# Designing a minibinder against a subunit of DNA polymerase V

The target was the autoproteolytic subunit of bacterial DNA polymerase V, an error-prone enzyme that copies past DNA damage.

Target sequence: MDSLSKLTVYSPQEQDIELPLAEAVRAGFPSPAEDFPDQSLNITAELVKNPASTFYARVSGTSMTDEGIDDGDLLVVDKSVEPYQGCIAICFVDGEFTLKKVEIHSDYVLLVPANKEFSPIKVTEDNTFVIWGVVRYVIKKR

The site was a set of largely hydrophobic strands bordered by loops rich in polar and acidic residues. Against it sat a helical minibinder of 64 residues.

Starting binder: MRRRRRTLIARLFYRFMRKMARRLRRRGEPEALELLRRLEEAEENDDLQAYQDIVIEAWMRFYQ

Computed backbone of the complex, before any changes:
Amino acid sequence: MDSLSKLTVYSPQEQDIELPLAEAVRAGFPSPAEDFPDQSLNITAELVKNPASTFYARVSGTSMTDEGIDDGDLLVVDKSVEPYQGCIAICFVDGEFTLKKVEIHSDYVLLVPANKEFSPIKVTEDNTFVIWGVVRYVIKKR
Amino acid sequence: MRRRRRTLIARLFYRFMRKMARRLRRRGEPEALELLRRLEEAEENDDLQAYQDIVIEAWMRFYQ
């Protein structure tokens, strides 16, 4: 099973770095009078709504490639988000962390990979199981 | 107050949490009892995230 066998986790830091936010160009020429408002974006504030419950995790493995999550990607994970049907989450099951899509059924949970080379994991009351946090963003370096 | 404690995922977690609490109590060593105290404190504060972190920490530390 391709799991997050080596999970690298980072805490968010508060940052004062704000960078210009470019909006989609509207039809027409820019005004010489600079009609566009000067806007900036603090990326940490944009991505991390709950710093106390949010962490970053580096993806190791390929079990979620069909969902656009590749080895080396950075995840923004929020522990305070209640798991919902179809969410992508970092799960701890039977001693191992794994990144999967969560299917919630009436009496079991199915942890579904997004890669045909991997098999779903069925979770029942006989397993040890925690959803550690729900993935909010995937950040890809190009 | 609505809580995860009633969902399937919450029920599966509480079964795991109770199993871990019994294991920590049986060990009885200072490190295990400290984790148990933190777990009980998290329960008292209704702090599900702390529960989860403590249960995972205990498993990783003593699951050998």

Binder helix 1 laid L8, I9 and L12 across a patch formed by the target's I104, V109, F129 and I131, with binder F13 and F16 beside target V130. Helix 3 brought I56, W59 and M60 to an aromatic patch made of target F92, F97 and W132, while binder D53 formed a salt bridge with target K79.

All structures and binding outcomes here were predicted by computer, and none was measured. A script chose the substitutions, and each mutant was compared with the working design, meaning the best one up to that point.

1. The first mutant combined F16V in helix 1 with I56T and M60Q in helix 3, and was expected to be a far weaker binder. F16 had touched target F92, T128, F129 and V130, whereas valine reached only T128. Threonine at 56 made a hydrogen bond to target W132 but gave up F92 and V130, and glutamine at 60 also left F92. Uncovering so much hydrophobic surface probably mattered, though no single substitution could be blamed. The starting sequence remained the working design.

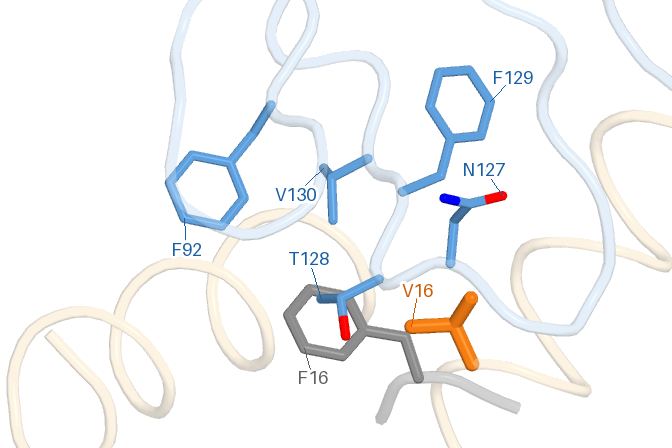
F16V, with the old side chain in gray, the new one in orange, and target F92, T128, F129 and V130 among the residues in blue. Dashes in these pictures mark polar contacts in a single prediction; only those that persist from model to model count as bonds in the text.

2. F13W and F16Y in helix 1, together with I56A in helix 3, were expected to hurt badly. The original residues had all met target V130, and I56 had also nestled against F92, F97 and W132. The mutant could not be placed reliably on the target, leaving no new contacts to interpret. Crowding from larger rings and a gap left by alanine were both possible causes. It was discarded.

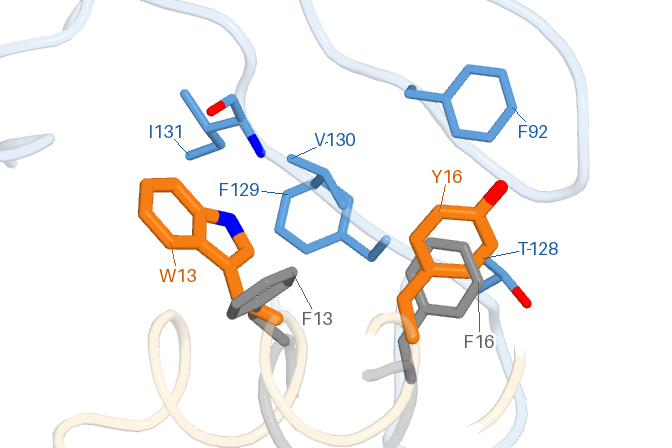
F16Y and F13W beside target F92, T128, F129, V130 and I131.

3. With V55N alone, in helix 3, the design was expected to be a weaker binder. Neither valine nor asparagine touched the target consistently, and the mixed gains and losses along helix 1 offered no clear explanation. Asparagine is a poor helix former, so the cost may have lain in the binder's own fold. Valine stayed.

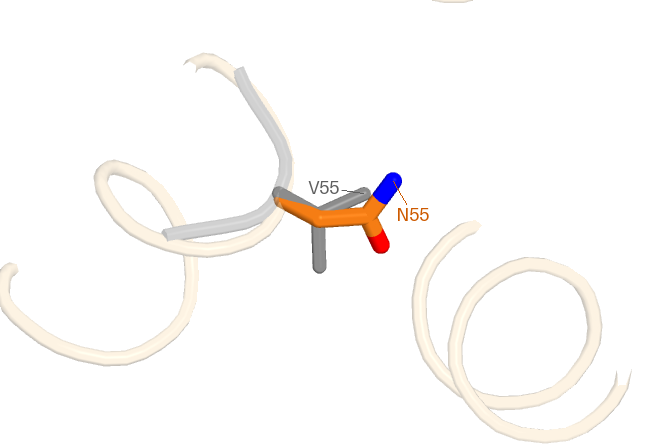
V55N, with no target residue near enough to be drawn.

4. F16S, in helix 1, was expected to help. The phenylalanine ring had rested on target F92, T128, F129 and V130. Serine still touched T128 and now formed hydrogen bonds to the backbone of target N127 and F129. Binder K19 also gained a bond to the N127 backbone, and binder L8 reached target I104. This stretch of target apparently offered free backbone groups, which a small hydroxyl could satisfy and a ring could only cover. The mutant became the working design.

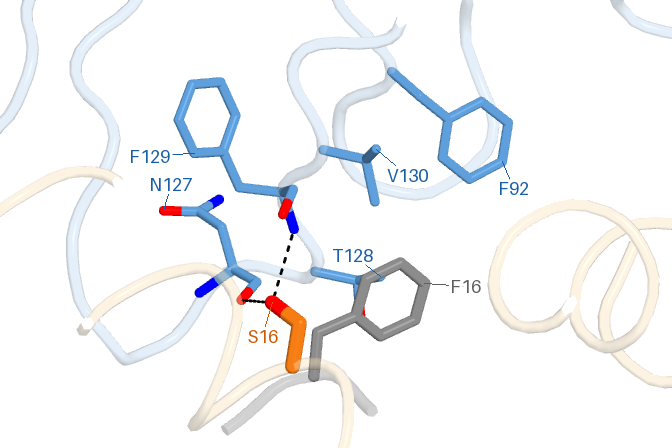
F16S with target F92 and the stretch from N127 to V130.

5. L8M, early in helix 1, was expected to make little difference. Methionine kept leucine's contacts with target D107, Y108 and V109 but lost I104, while binder L12 picked up target V123. One flexible hydrophobic side chain seemed to serve about as well as another, and leucine was retained.

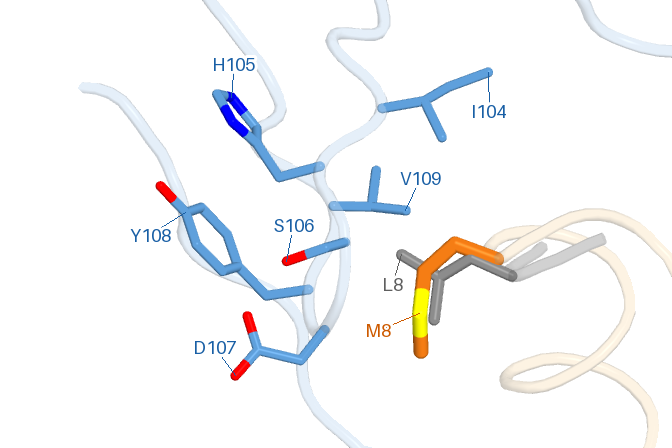
L8M alongside target residues I104 to V109.

6. A mutant carrying L8K and R23K in helix 1 and Q49M in helix 3 was expected to be a weaker binder. Lysine at 8 left the hydrophobic target residues I104 and V109, touching S106 and bonding to the D107 backbone. Position 23 lost a glancing contact with target T128, and methionine at 49 added target S53 and S80 to the existing K79 contact. Trading hydrophobic packing for a loop hydrogen bond may have been costly, but the substitutions were not separated. None was kept.

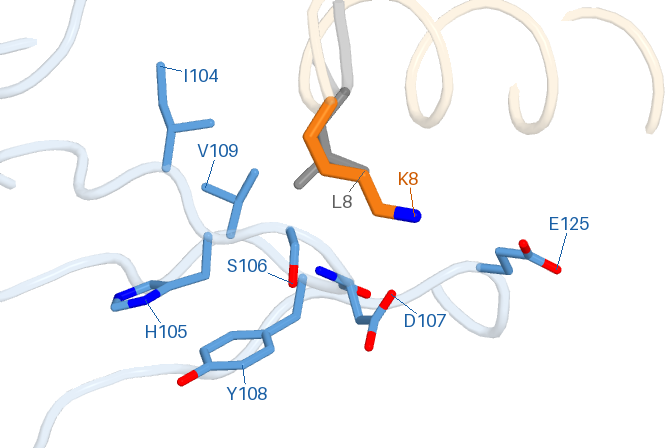
L8K near target I104 to V109 and E125.

7. V55N came up again, now alongside S16, and was expected to hurt. In this background valine grazed target T128 and V130, while asparagine grazed only V130. Binder K19 also lost its hydrogen bond to the target's D126 backbone. These small shifts explained little, but the repeated result fitted a role for valine in supporting helix 3. The working design was unchanged.

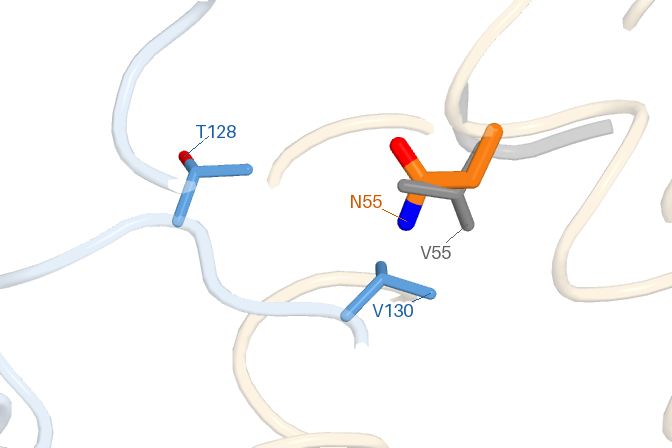
V55N next to target T128 and V130.

8. The helix 1 substitution L12N gave a design expected to be a much weaker binder. Leucine had sat among target V109, T124, E125 and F129, and asparagine held on to none of them. Further along the helix, binder S16 lost its contact with T128, and K19 lost its bonds to the D126 and N127 backbone. Leucine therefore looked like a hydrophobic anchor that also held its polar neighbors in position, and it was retained.

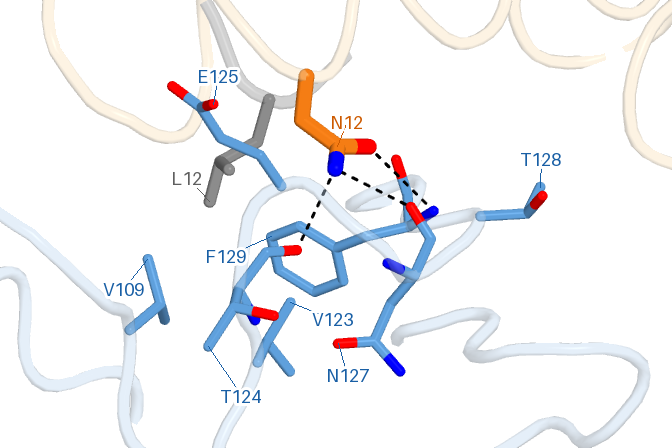
L12N among target V109, V123, T124, E125 and F129.

9. L8I was expected to leave binding about the same. Isoleucine lay against target D107, Y108 and V109 without reaching I104. Elsewhere, binder R11 formed a salt bridge with target D107 and binder L12 touched V123. The additions brought no clear benefit, perhaps because water competes well for charges at a protein surface. The substitution was not carried forward.

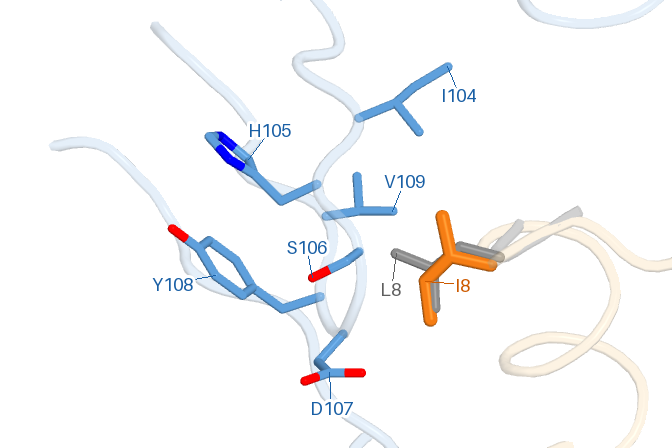
L8I beside the target segment from I104 to V109.

10. Together, L12I and K19Q in helix 1 and W59R in helix 3 were expected to hurt. Isoleucine at 12 exchanged target V109 for V123. K19 had bonded to the backbone of target E125, D126 and N127, but the shorter, neutral glutamine merely brushed E125. Arginine at 59 gained a salt bridge with target D94 and hydrogen bonds to its backbone and to T128, while losing G95. The losses on helix 1 may have outweighed those gains, although the individual effects remained unknown. The mutant was dropped.

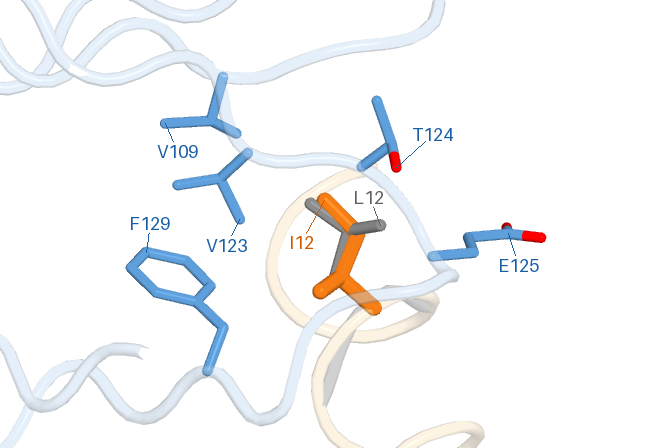
L12I with target V109, V123, T124, E125 and F129.

11. The L8F mutant was expected to be a weaker binder. Compared with leucine, the ring lost target I104 and gained S106. Other helix 1 contacts were reshuffled: binder I9 traded target I131 for V109, F13 gained P83 and F129, and S16 lost its bond to the N127 backbone. A bulky, rigid ring may have nudged the helix out of its preferred position. Leucine stayed.

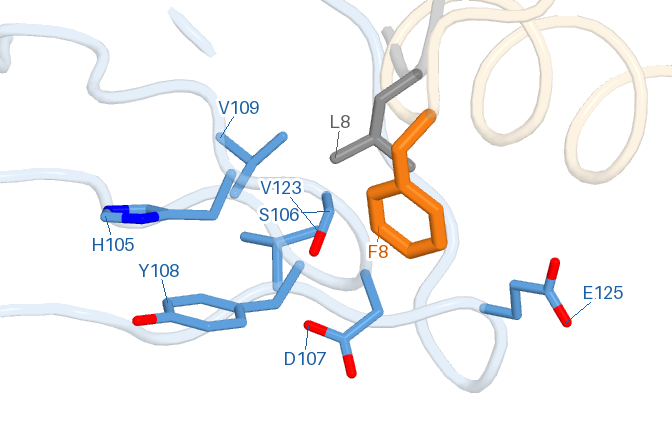
L8F near target H105 to V109, V123 and E125.

12. F13Q, in the middle of helix 1, was expected to make a stronger binder. Phenylalanine had touched only target V130. Glutamine preserved that contact, added F129 and formed a hydrogen bond to the backbone of target I131. As at position 16, the likely advantage was a polar group able to pair with exposed strand backbone. F13Q joined F16S in the working design.

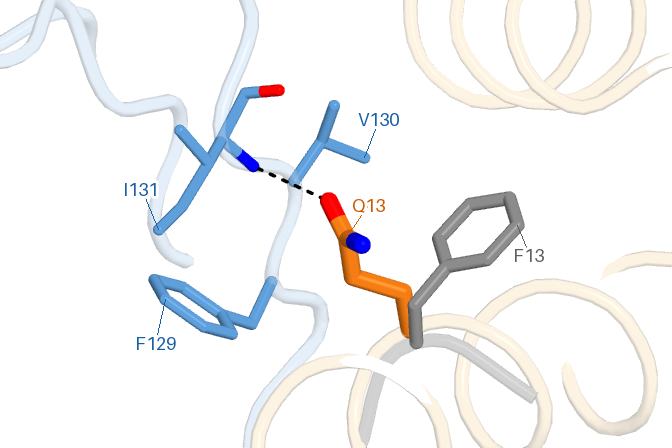
F13Q against target F129, V130 and I131.

13. K19R in helix 1, E43D in helix 2 and W59Y in helix 3 were expected to help as a group. Arginine kept the backbone bonds to target E125 and N127 but not D126, and position 43 had no lasting target contact before or after. Tyrosine covered target F92, D94, G95 and T128 as tryptophan had, and added a hydrogen bond to the D94 backbone. That bond was a plausible source of the gain, but no mutant isolated it. All three substitutions entered the working design.

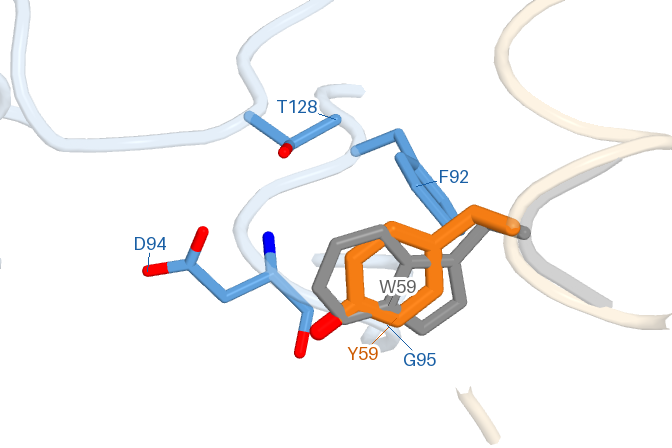
W59Y with target F92, D94, G95 and T128.

14. I9T, in helix 1, was expected neither to help nor to hurt. Threonine still met target I104 and I131 but no longer reached P83, and binder Q13 gained packing against I131. Being branched like isoleucine, threonine may have preserved enough of the shape despite its polarity. The working design kept I9.

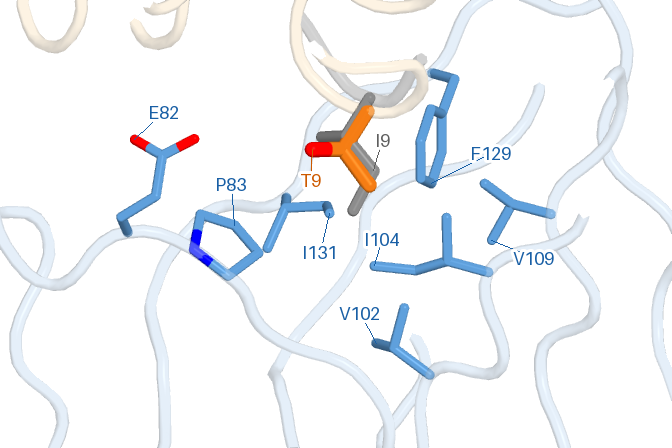
I9T among target P83, V102, I104, F129 and I131.

15. No real change in binding was expected from Q49E, in helix 3. Both glutamine and glutamate leaned on target K79. A negative charge beside a lysine might look attractive, but no new salt bridge appeared, possibly because binder D53 already paired with it. Glutamine was retained.

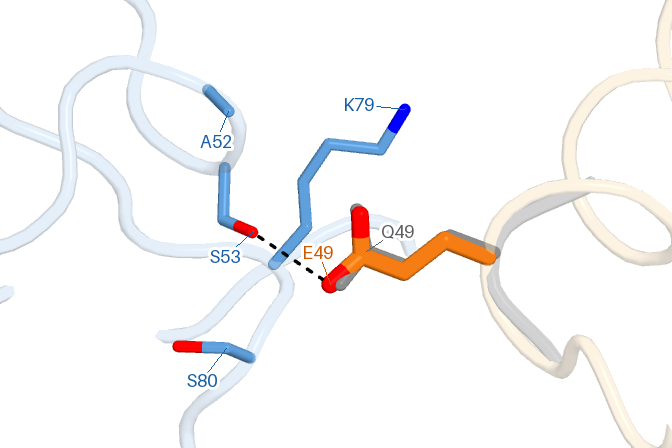
Q49E near target A52, S53, K79 and S80.

16. The S16T mutant was expected to bind about as well as the working design. Threonine reproduced serine's hydrogen bonds to the backbone of target N127 and F129, along with its T128 contact, while binder V55 slipped off target V130. This supported the idea that a hydroxyl on a small side chain was what counted here. Serine stayed.

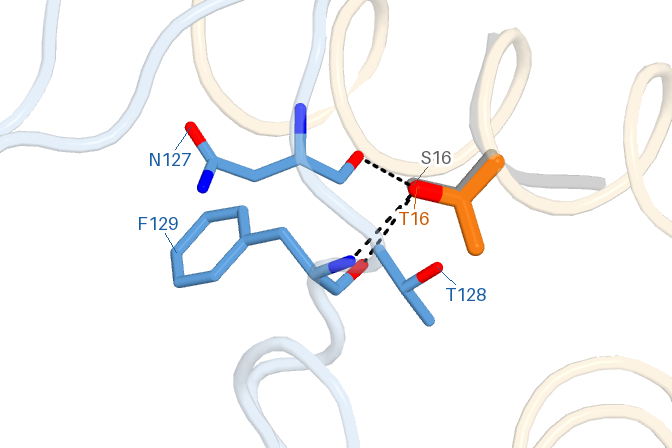
S16T beside target N127, T128 and F129.

17. L8P was expected to be roughly neutral. Proline kept target I104 and exchanged D107, Y108 and V109 for H105 and S106. Binder L12 extended to target Y108 and V123, and R11 bonded to the S106 backbone. Proline usually disrupts helices, but its place early in helix 1 and the new contacts of its neighbors may have offset the cost. It was not adopted.

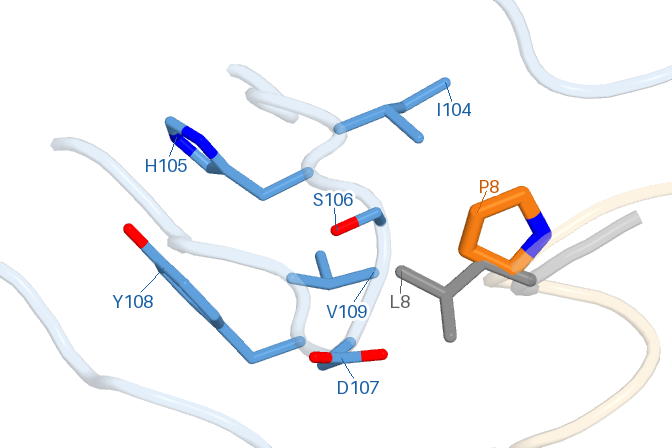
L8P alongside target I104 to V109.

The best design overall was mutant 13, which carried F13Q, F16S, K19R, E43D and W59Y. It was expected to be a far stronger binder than the starting design, and its interface was predicted with confidence.

Final binder: MRRRRRTLIARLQYRSMRRMARRLRRRGEPEALELLRRLEEADENDDLQAYQDIVIEAYMRFYQ

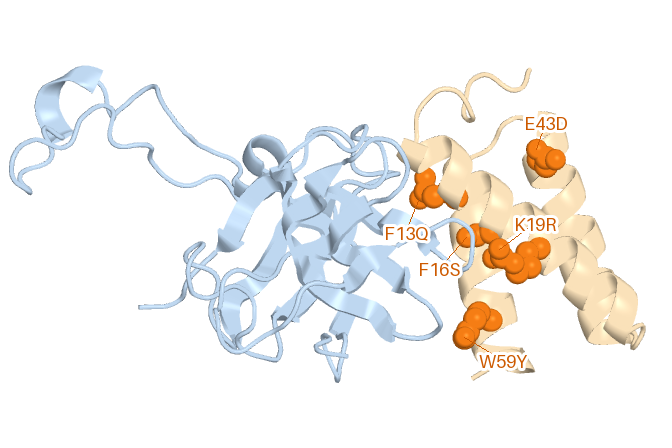
The whole final complex, with the target in pale blue, the binder in pale orange and side chains that differ from the start as orange spheres.

For this target, the predictions favored hydrophobic anchors on either side of a polar middle. On helix 1, the clearest anchor was L12, set against target V109 and F129 with I9 nearby. On helix 3, I56 and M60 covered the aromatic patch around target F92, although they were changed only in combination with other positions. Beside them, the favored design had a tyrosine at 59 that both packed and hydrogen bonded, and D53 paired with target K79 and W132.

Between the anchors, the predictions favored side chains that could bond to the target backbone from E125 to I131: glutamine at 13, serine or threonine at 16, and probably lysine or arginine at 19. Binder position 8 tolerated leucine, methionine, isoleucine or proline, position 9 accepted threonine, and position 49 accepted glutamate. The predictions argued against phenylalanine at 8, 13 or 16, against asparagine at 12 or 55 and, less directly, against shrinking the hydrophobic side chain at 56.